# Designing a minibinder for a LuxR-family response regulator

The target is a two-component transcriptional response regulator of the LuxR family, from Actinomycetes; the sequence here may cover just one domain. The site is mostly helix and loop, with nonpolar side chains flanked by charged ones.

Target sequence: METIKLLLVDDHPVVREGLAGMLAGQPDFDVVATAKDGAEAVQLDAAHTPDVILMDLRMPGMDGVTAIGEIKRKRPFANILVLTTYDSDADILRAIEAGATGYLLKDTPREELYRAIRAAANGESVLAPAVAARLMTRVRAPAEEKPHCP

Starting binder, 94 residues: MREAVYEFLESYYERLLEYEGSLTRDDADDVADDLLAEAERDNLNSPVLEILRDIKEGARELFGFFFSEGDVSADDIREFVDQYRRAALRLIDQ

The two are predicted to dock like this:
């Protein structure tokens, strides 16, 4: 029986432990480590070489976008699925440009999350429809506009 | 301290059962707020209250994973509440 090795990255201890417990209920998932920030994620990625990394973007210290970039520099084929509260189109774009394999919101039902993890383990890109729509809008807009995000 | 956290989680489970079939994120958050207010009136100490606030915040963030469209079962509610026990133990042991 083959399992998908998972690394969970989230700064909130209850969210981190809750996601770990939820995912461990799936027979094909193995949560090999959890990280509380981007620096830990980089270290644990190197140590465990997980099949899929679930990455929150907004964390104190090293943020998720920076962590994605560091991980992808060292392991270009790493599968990184962002799982976060939606805040801005700029965060979505930065994560994709840094190398994220997919982008989901924490409002995603868990069955959709499970399917996305399995797809990401196979190297498939996964974007929530709302995220995909916003990315398409950014592609159509003139480049180099510097939005002022408050 | 462990007893207060476990009592909170069991009360949370029991009250969420009253919403079976119609539970929303705001309903679950309101229940957690009511229980937190009760804990404050019972003069639970500040470290325990901080743990309970973390549980409320985490439960609000995780709600969408457990309660998609459609009916909410008692088993779904139990699984939702049980996710916080490990986290609570770690926070207590810090």
């Amino acid at each position: 029986m083959e399992t998908i090795k998972l690394l969970l990255v989230d700064d909130h201890p209850v969210v981190r432990e809750g996601l770990a417990g939820m995912l461990a209920g799936q027979p094909d998932f193995d949560v090999v480590a959890t990280a509380k920030d981007g620096a830990e994620a980089v270290q644990l990625d190197a140590a465990h070489t997980p099949d899929v990394i679930l990455m929150d973007l907004r964390m104190p210290g090293m943020d998720g976008v920076t962590a994605i970039g560091e991980i992808k520099r060292k392991r270009p084929f790493a599968n990184i699925l962002v799982l976060t509260t939606y805040d801005s189109d700029a965060d979505i774009l930065r994560a994709i440009e840094a190398g994220a394999t997919g982008y989901l919101l924490k409002d995603t039902p868990r069955e959709e999350l499970y399917r996305a993890i399995r797809a990401a383990a196979n190297g498939e890109s996964v974007l929530a429809p709302a995220v995909a729509a916003r990315l398409m809008t950014r592609v159509r807009a003139p480049a180099e506009e510097k939005p002022h995000c408050p | 301290m462990r007893e207060a956290v476990y009592e909170f989680l069991e009360s949370y489970y029991e009250r969420l059962l009253e919403y079976e079939g119609s539970l929303t994120r705001d309903d679950a958050d309101d229940v957690a707020d009511d229980l937190l207010a009760e804990a404050e009136r019972d003069n639970l100490n500040s470290p325990v209250l901080e743990i309970l606030r973390d549980i409320k915040e985490g439960a609000r963030e995780l709600f969408g994973f457990f309660f998609s469209e459609g009916d909410v079962s008692a088993d779904d509610i139990r699984e939702f509440v049980d996710q916080y026990r490990r986290a609570a133990l770690r926070l207590i042991d810090q």

On the target, the site takes in the helix from P13 to M22, nearby D10, H12 and L83, the loop from K106 to P109, and R110 and L113 just beyond. The binder meets it mainly with helices 3 and 4.

All structures and effects here are computed, not measured by experiment. Each round is compared with the baseline, the best design up to that point.

## Round 1: Q83→E

Binder Q83, in helix 4, rests against target G18, G21 and M22 and hydrogen-bonds to the M22 backbone. The short version for Q83→E: predicted binding is worse, so the baseline stands.

Glutamate keeps only the packing on M22. Its charge probably suits this nonpolar patch poorly.

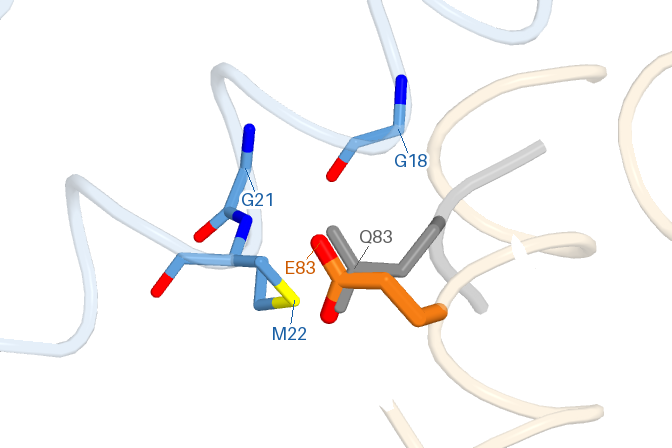
Q83→E beside target G18, G21 and M22, with the old side chain gray, the new one orange and target residues blue. Here and below, any dashes link polar atoms that lie close in one sampled model; only those that persist from model to model count as bonds in the text.

## Round 2: E57→D/D76→A

Binder E57, in helix 3, packs and hydrogen-bonds with target H12, while D76 in helix 4 grazes target R110. With both changes applied, binding is expected to stay about flat, and neither is kept.

Aspartate still touches H12 but loses the hydrogen bond, and alanine has no steady contact. Neither lost interaction seems essential, though the two effects could offset each other.

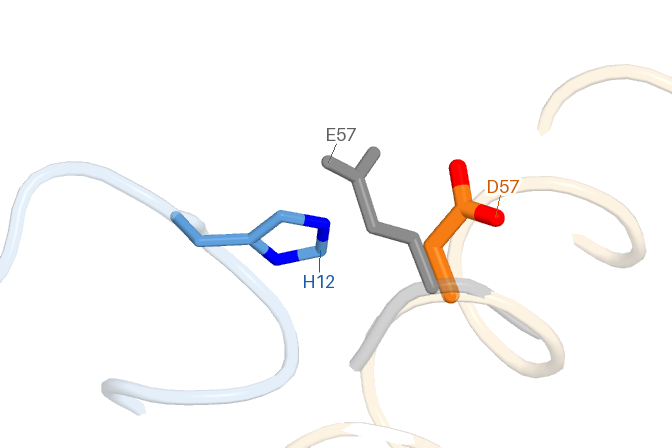
E57→D next to target H12.

## Round 3: G58→Y

Binder G58, in helix 3, lightly touches target H12, V14 and V15. Bottom line on G58→Y: far poorer predicted binding. Glycine stays.

The variant has no reliable docked structure. Most likely the helix lies too close to the target here to admit an aromatic ring.

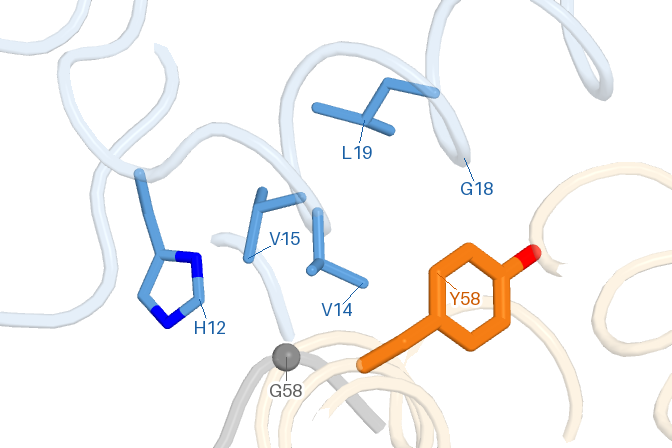
G58→Y with target H12, V14, V15, G18 and L19.

## Round 4: R25→K

Binder R25, in helix 2, forms a salt bridge with target D107. The R25→K variant is predicted to be on par with the baseline, which keeps its arginine.

Lysine makes the same bridge, suggesting that either positive side chain will serve.

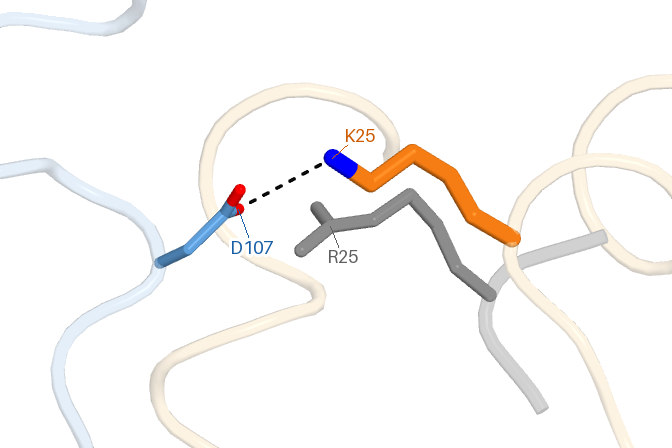
R25→K next to target D107.

## Round 5: D76→E

Binder D76 has only a glancing contact with target R110. Introduced into this binder, D76→E is computed to be roughly neutral and is not adopted.

Despite its longer reach, glutamate finds no lasting partner. This position appears peripheral.

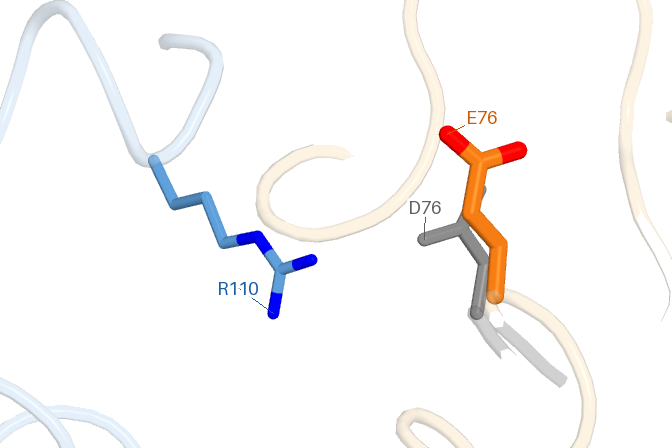
D76→E near target R110.

## Round 6: E57→K

This change reverses the charge of binder E57, the hydrogen-bond partner of target H12. Introducing E57→K is predicted to lower binding, so it is dropped.

Lysine packs on H12 without the hydrogen bond. Aspartate lost that bond too with little apparent cost, so the positive charge is the likelier problem.

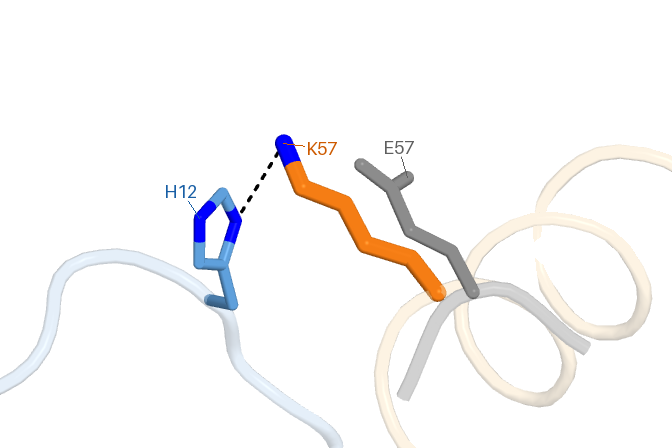
E57→K next to target H12.

## Round 7: D75→A

Binder D75, in helix 4, has no steady contact with the target. The short version for D75→A: predicted binding is better, and this becomes the baseline.

Alanine makes no steady contact either, and binder S68 slips off target P109. The contacts do not explain the gain.

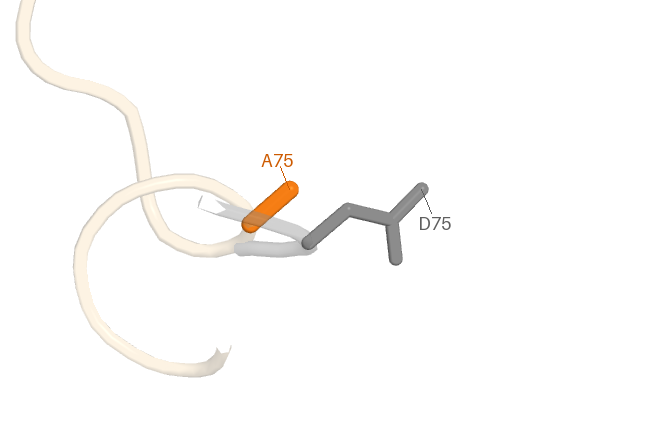
D75→A, with no target residue close enough to draw.

## Round 8: Q83→Y

In the current baseline, binder Q83 only brushes target G18, G21 and M22. If Q83→Y is applied, binding is expected to go down, so the change is set aside.

Tyrosine packs on G18 and M22 and hydrogen-bonds to the backbone of G18 and L19. Meanwhile, binder L62 loses target G18 and binder F66 loses target M22. The ring may be making its contacts at its neighbors' expense.

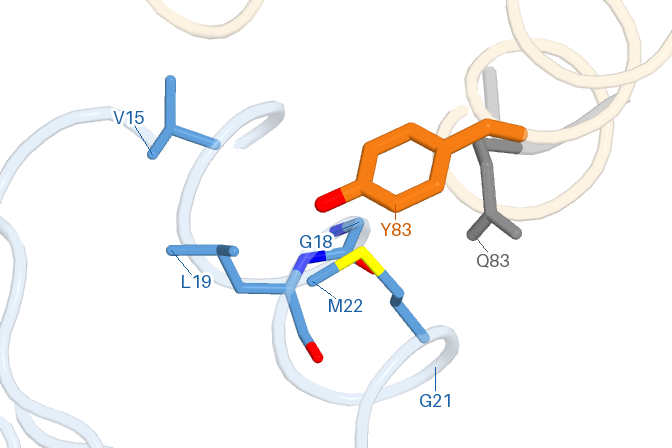
Q83→Y with target V15, G18, L19, G21 and M22.

## Round 9: Q83→I

The same binder glutamine, loosely touching target G18, G21 and M22, now becomes isoleucine. Bottom line on Q83→I: improved predicted binding. It joins D75→A in the baseline.

Isoleucine packs on G18, where the absence of a side chain leaves the target helix exposed. A compact nonpolar group plausibly covers that spot without glutamate's charge or tyrosine's bulk.

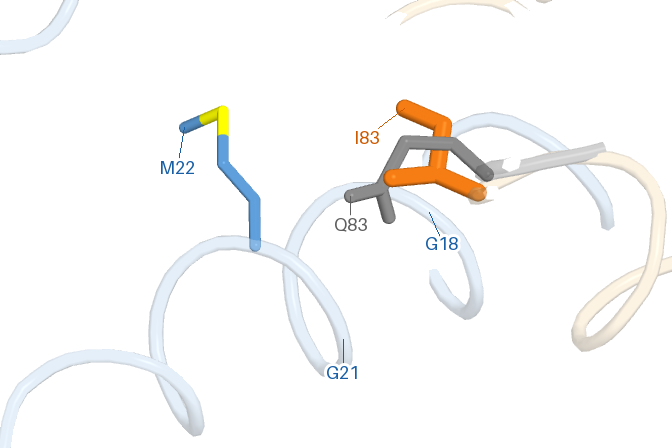
Q83→I with target G18, G21 and M22.

## Round 10: L62→I

Binder L62, in helix 3, sits against target V15, G18 and L19. The L62→I variant is modelled as a far looser binder than the baseline, so leucine remains.

Isoleucine keeps V15 and G18 but loses L19. It is the same size as leucine but branches closer to the backbone, which probably denies it the reach this spot needs.

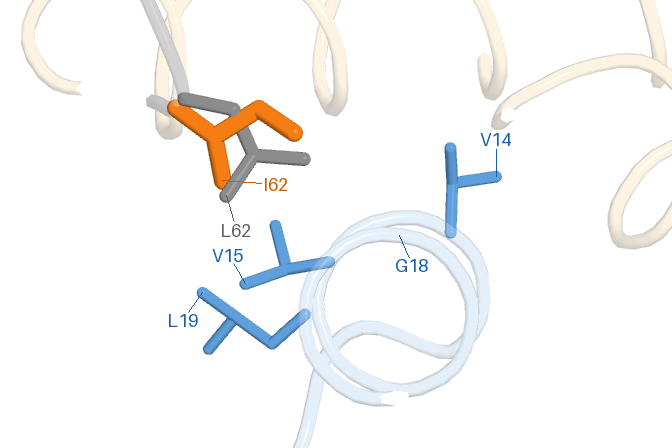
L62→I with target V14, V15, G18 and L19.

## Round 11: E57→S

Binder E57 still both packs and hydrogen-bonds with target H12. Introduced here, E57→S is about neutral for predicted binding, and the baseline holds.

Serine keeps a hydrogen bond to H12, and the backbone of binder G58 adds another. Negative charge seems optional at this position, even though lysine fares worse.

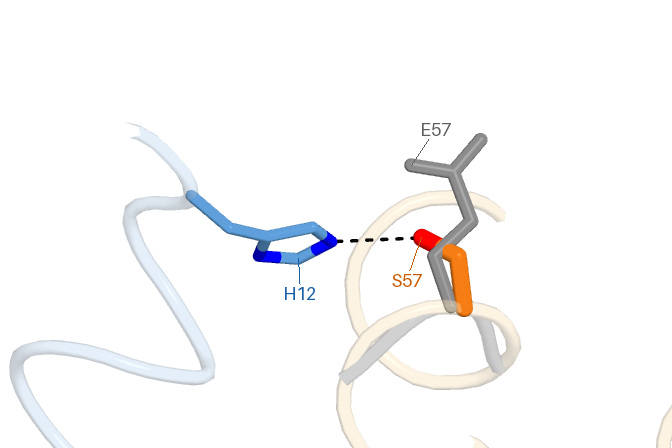
E57→S next to target H12.

## Round 12: A87→R

Binder A87, in helix 4, lies against target E17. Introducing A87→R is expected to lower binding sharply, and alanine is retained.

Arginine forms a salt bridge with E17 and packs on target V14, but binder L91 loses target P13. The long side chain may wedge the end of helix 4 away, costing more than the bridge returns.

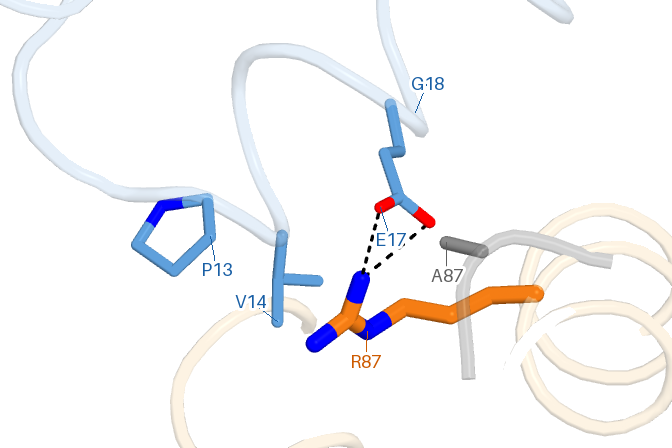
A87→R with target P13, V14, E17 and G18.

## Round 13: G64→R/F65→L

In helix 3, binder G64 skims the target loop from K106 to P109. Binder F65 nestles among target L19, M22, L83, K106, R110 and L113, with a backbone-to-backbone hydrogen bond to R110. The short version for G64→R/F65→L: predicted binding is much worse, and both are discarded.

No dependable pose emerges. Arginine could crowd the loop, or leucine could underfill the pocket, and the paired test cannot separate the two.

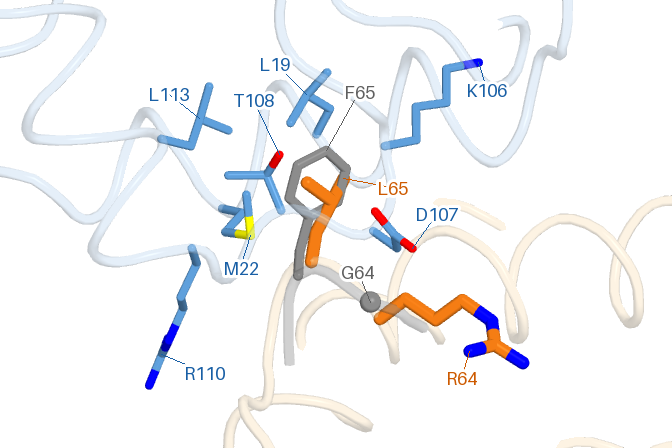
G64→R/F65→L with target L19, M22, K106, D107, T108, R110 and L113.

## Round 14: D54→L/R86→N

Binder D54, in helix 3, just reaches target H12, P13 and V14. R86 in helix 4, which bridged to target E17 in the starting design, now only grazes target G21. With D54→L/R86→N applied, binding is predicted to go up, and both enter the baseline.

Leucine packs on H12 and P13, while asparagine has no steady contact. Nonpolar packing on those two rings is a plausible explanation, but neither change is tested alone.

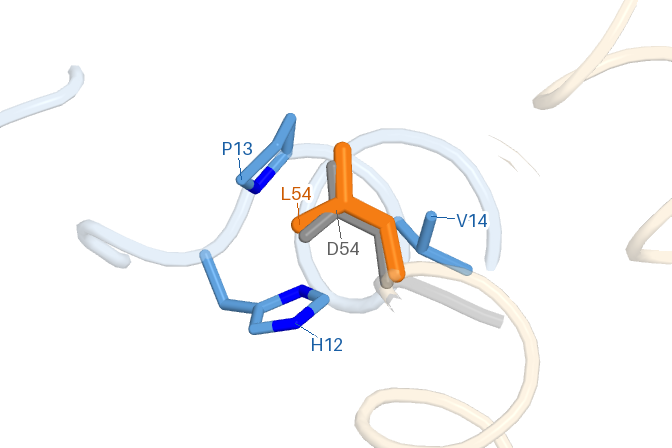
D54→L with target H12, P13 and V14.

## Round 15: L44→A

Binder L44 lies in a loop with no consistent target contact. Bottom line on L44→A: predicted binding is essentially unaffected, and the baseline stays.

Alanine also stays clear of the target, which fits a position outside the interface.

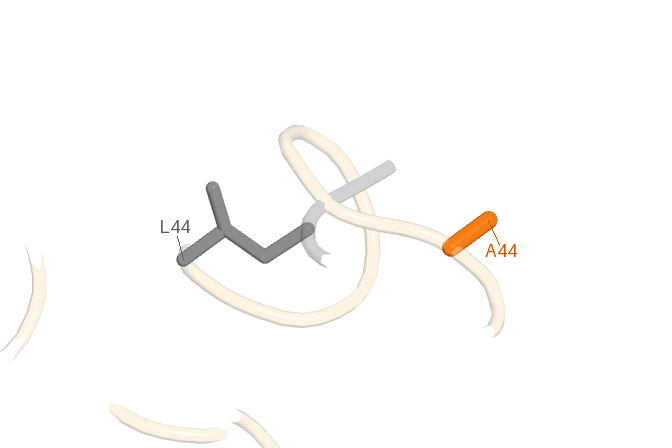
L44→A, with the old binder laid onto the new pose and no target residue close enough to draw.

## Round 16: I51→M

Binder I51, in helix 3, also lacks a stable target contact. The I51→M variant is computed to bind about as well as the baseline and is not carried forward.

Methionine finds no partner on the target. A few contacts shift elsewhere, including binder I83 picking up target M22, with no apparent net benefit.

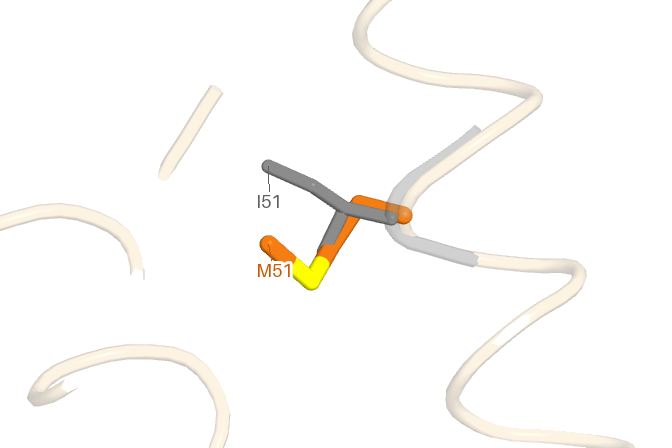
I51→M, with no target residue within drawing range.

## Round 17: L91→V

Binder L91, near the end of helix 4, packs on target P13. In this binder, L91→V is predicted to be a neutral change, so leucine stays.

Valine still reaches P13, suggesting that this edge accepts a smaller nonpolar side chain.

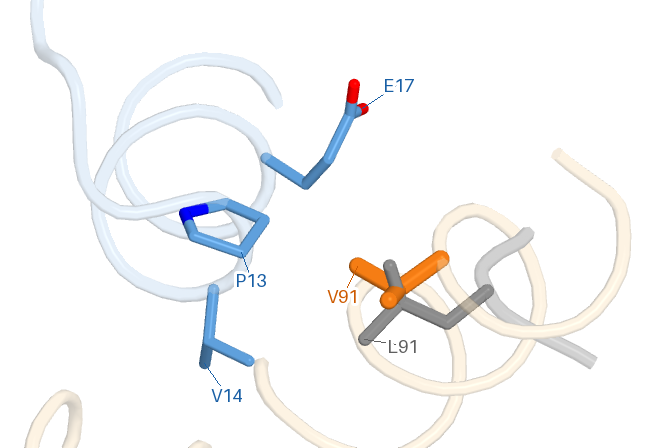
L91→V with target P13, V14 and E17.

## Round 18: E61→Q

Binder E61, in helix 3, packs on target V15 and forms a salt bridge with target K106, but sits near the like charge of target D10. Introducing E61→Q is expected to leave binding intact, and the baseline is unchanged.

Glutamine keeps V15 and hydrogen-bonds to K106. Losing the salt bridge may be balanced by relief from the D10 repulsion.

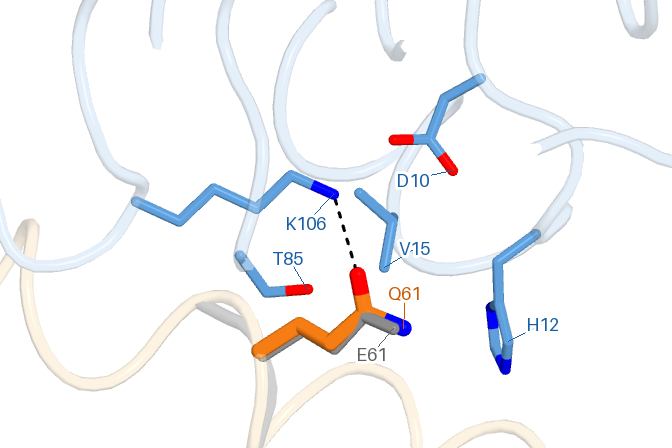
E61→Q with target D10, H12, V15, T85 and K106.

## The final design

The best design is the round 14 baseline, carrying D54→L/D75→A/Q83→I/R86→N. It is predicted to bind far better than the start, and its interface is modelled with confidence.

Final sequence: MREAVYEFLESYYERLLEYEGSLTRDDADDVADDLLAEAERDNLNSPVLEILRLIKEGARELFGFFFSEGDVSAADIREFVDIYRNAALRLIDQ

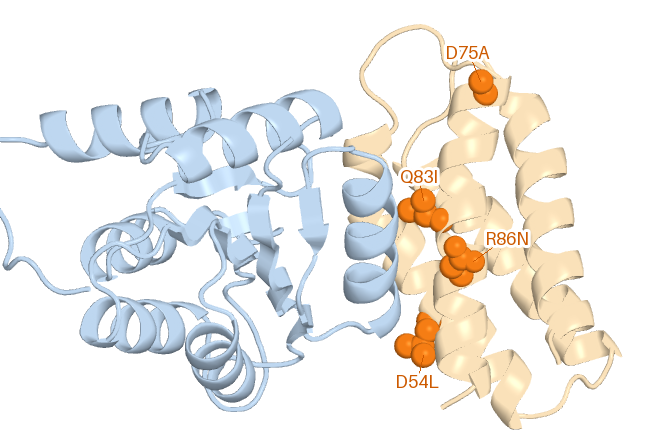
The final complex, with the target pale blue, the binder pale orange and side chains that differ from the start as orange spheres.

## What this target wants from a binder

The predictions favor a closely fitted nonpolar core. Binder L62 lies on target V15, G18 and L19, where leucine's shape appears to matter. Binder F65 fills the pocket around target L19, M22, L83 and L113, with binder F66 alongside on target M22 and R110. Binder position 83 does best with isoleucine over target G18.

Toward one end, binder Y84 covers target V14, and either leucine or valine at 91 meets target P13. Binder L54 packs on target H12 and P13, though its predicted gain is shared with R86→N. Alanine at 75 is also favored, for reasons the contacts leave open.

The polar positions tested are more forgiving. The binder can offer arginine or lysine at 25 to target D107, glutamate or serine at 57 to target H12, and glutamate or glutamine at 61 to target K106. Binder E79 and R90, both untested, bridge to target R110 and E17.

The predictions disfavor bulk at binder G58 and A87, isoleucine at 62, glutamate or tyrosine at 83, lysine at 57, and the G64→R/F65→L pair. On this surface, they favor a snug fit over an extra hydrogen bond or salt bridge that disturbs the packing around it.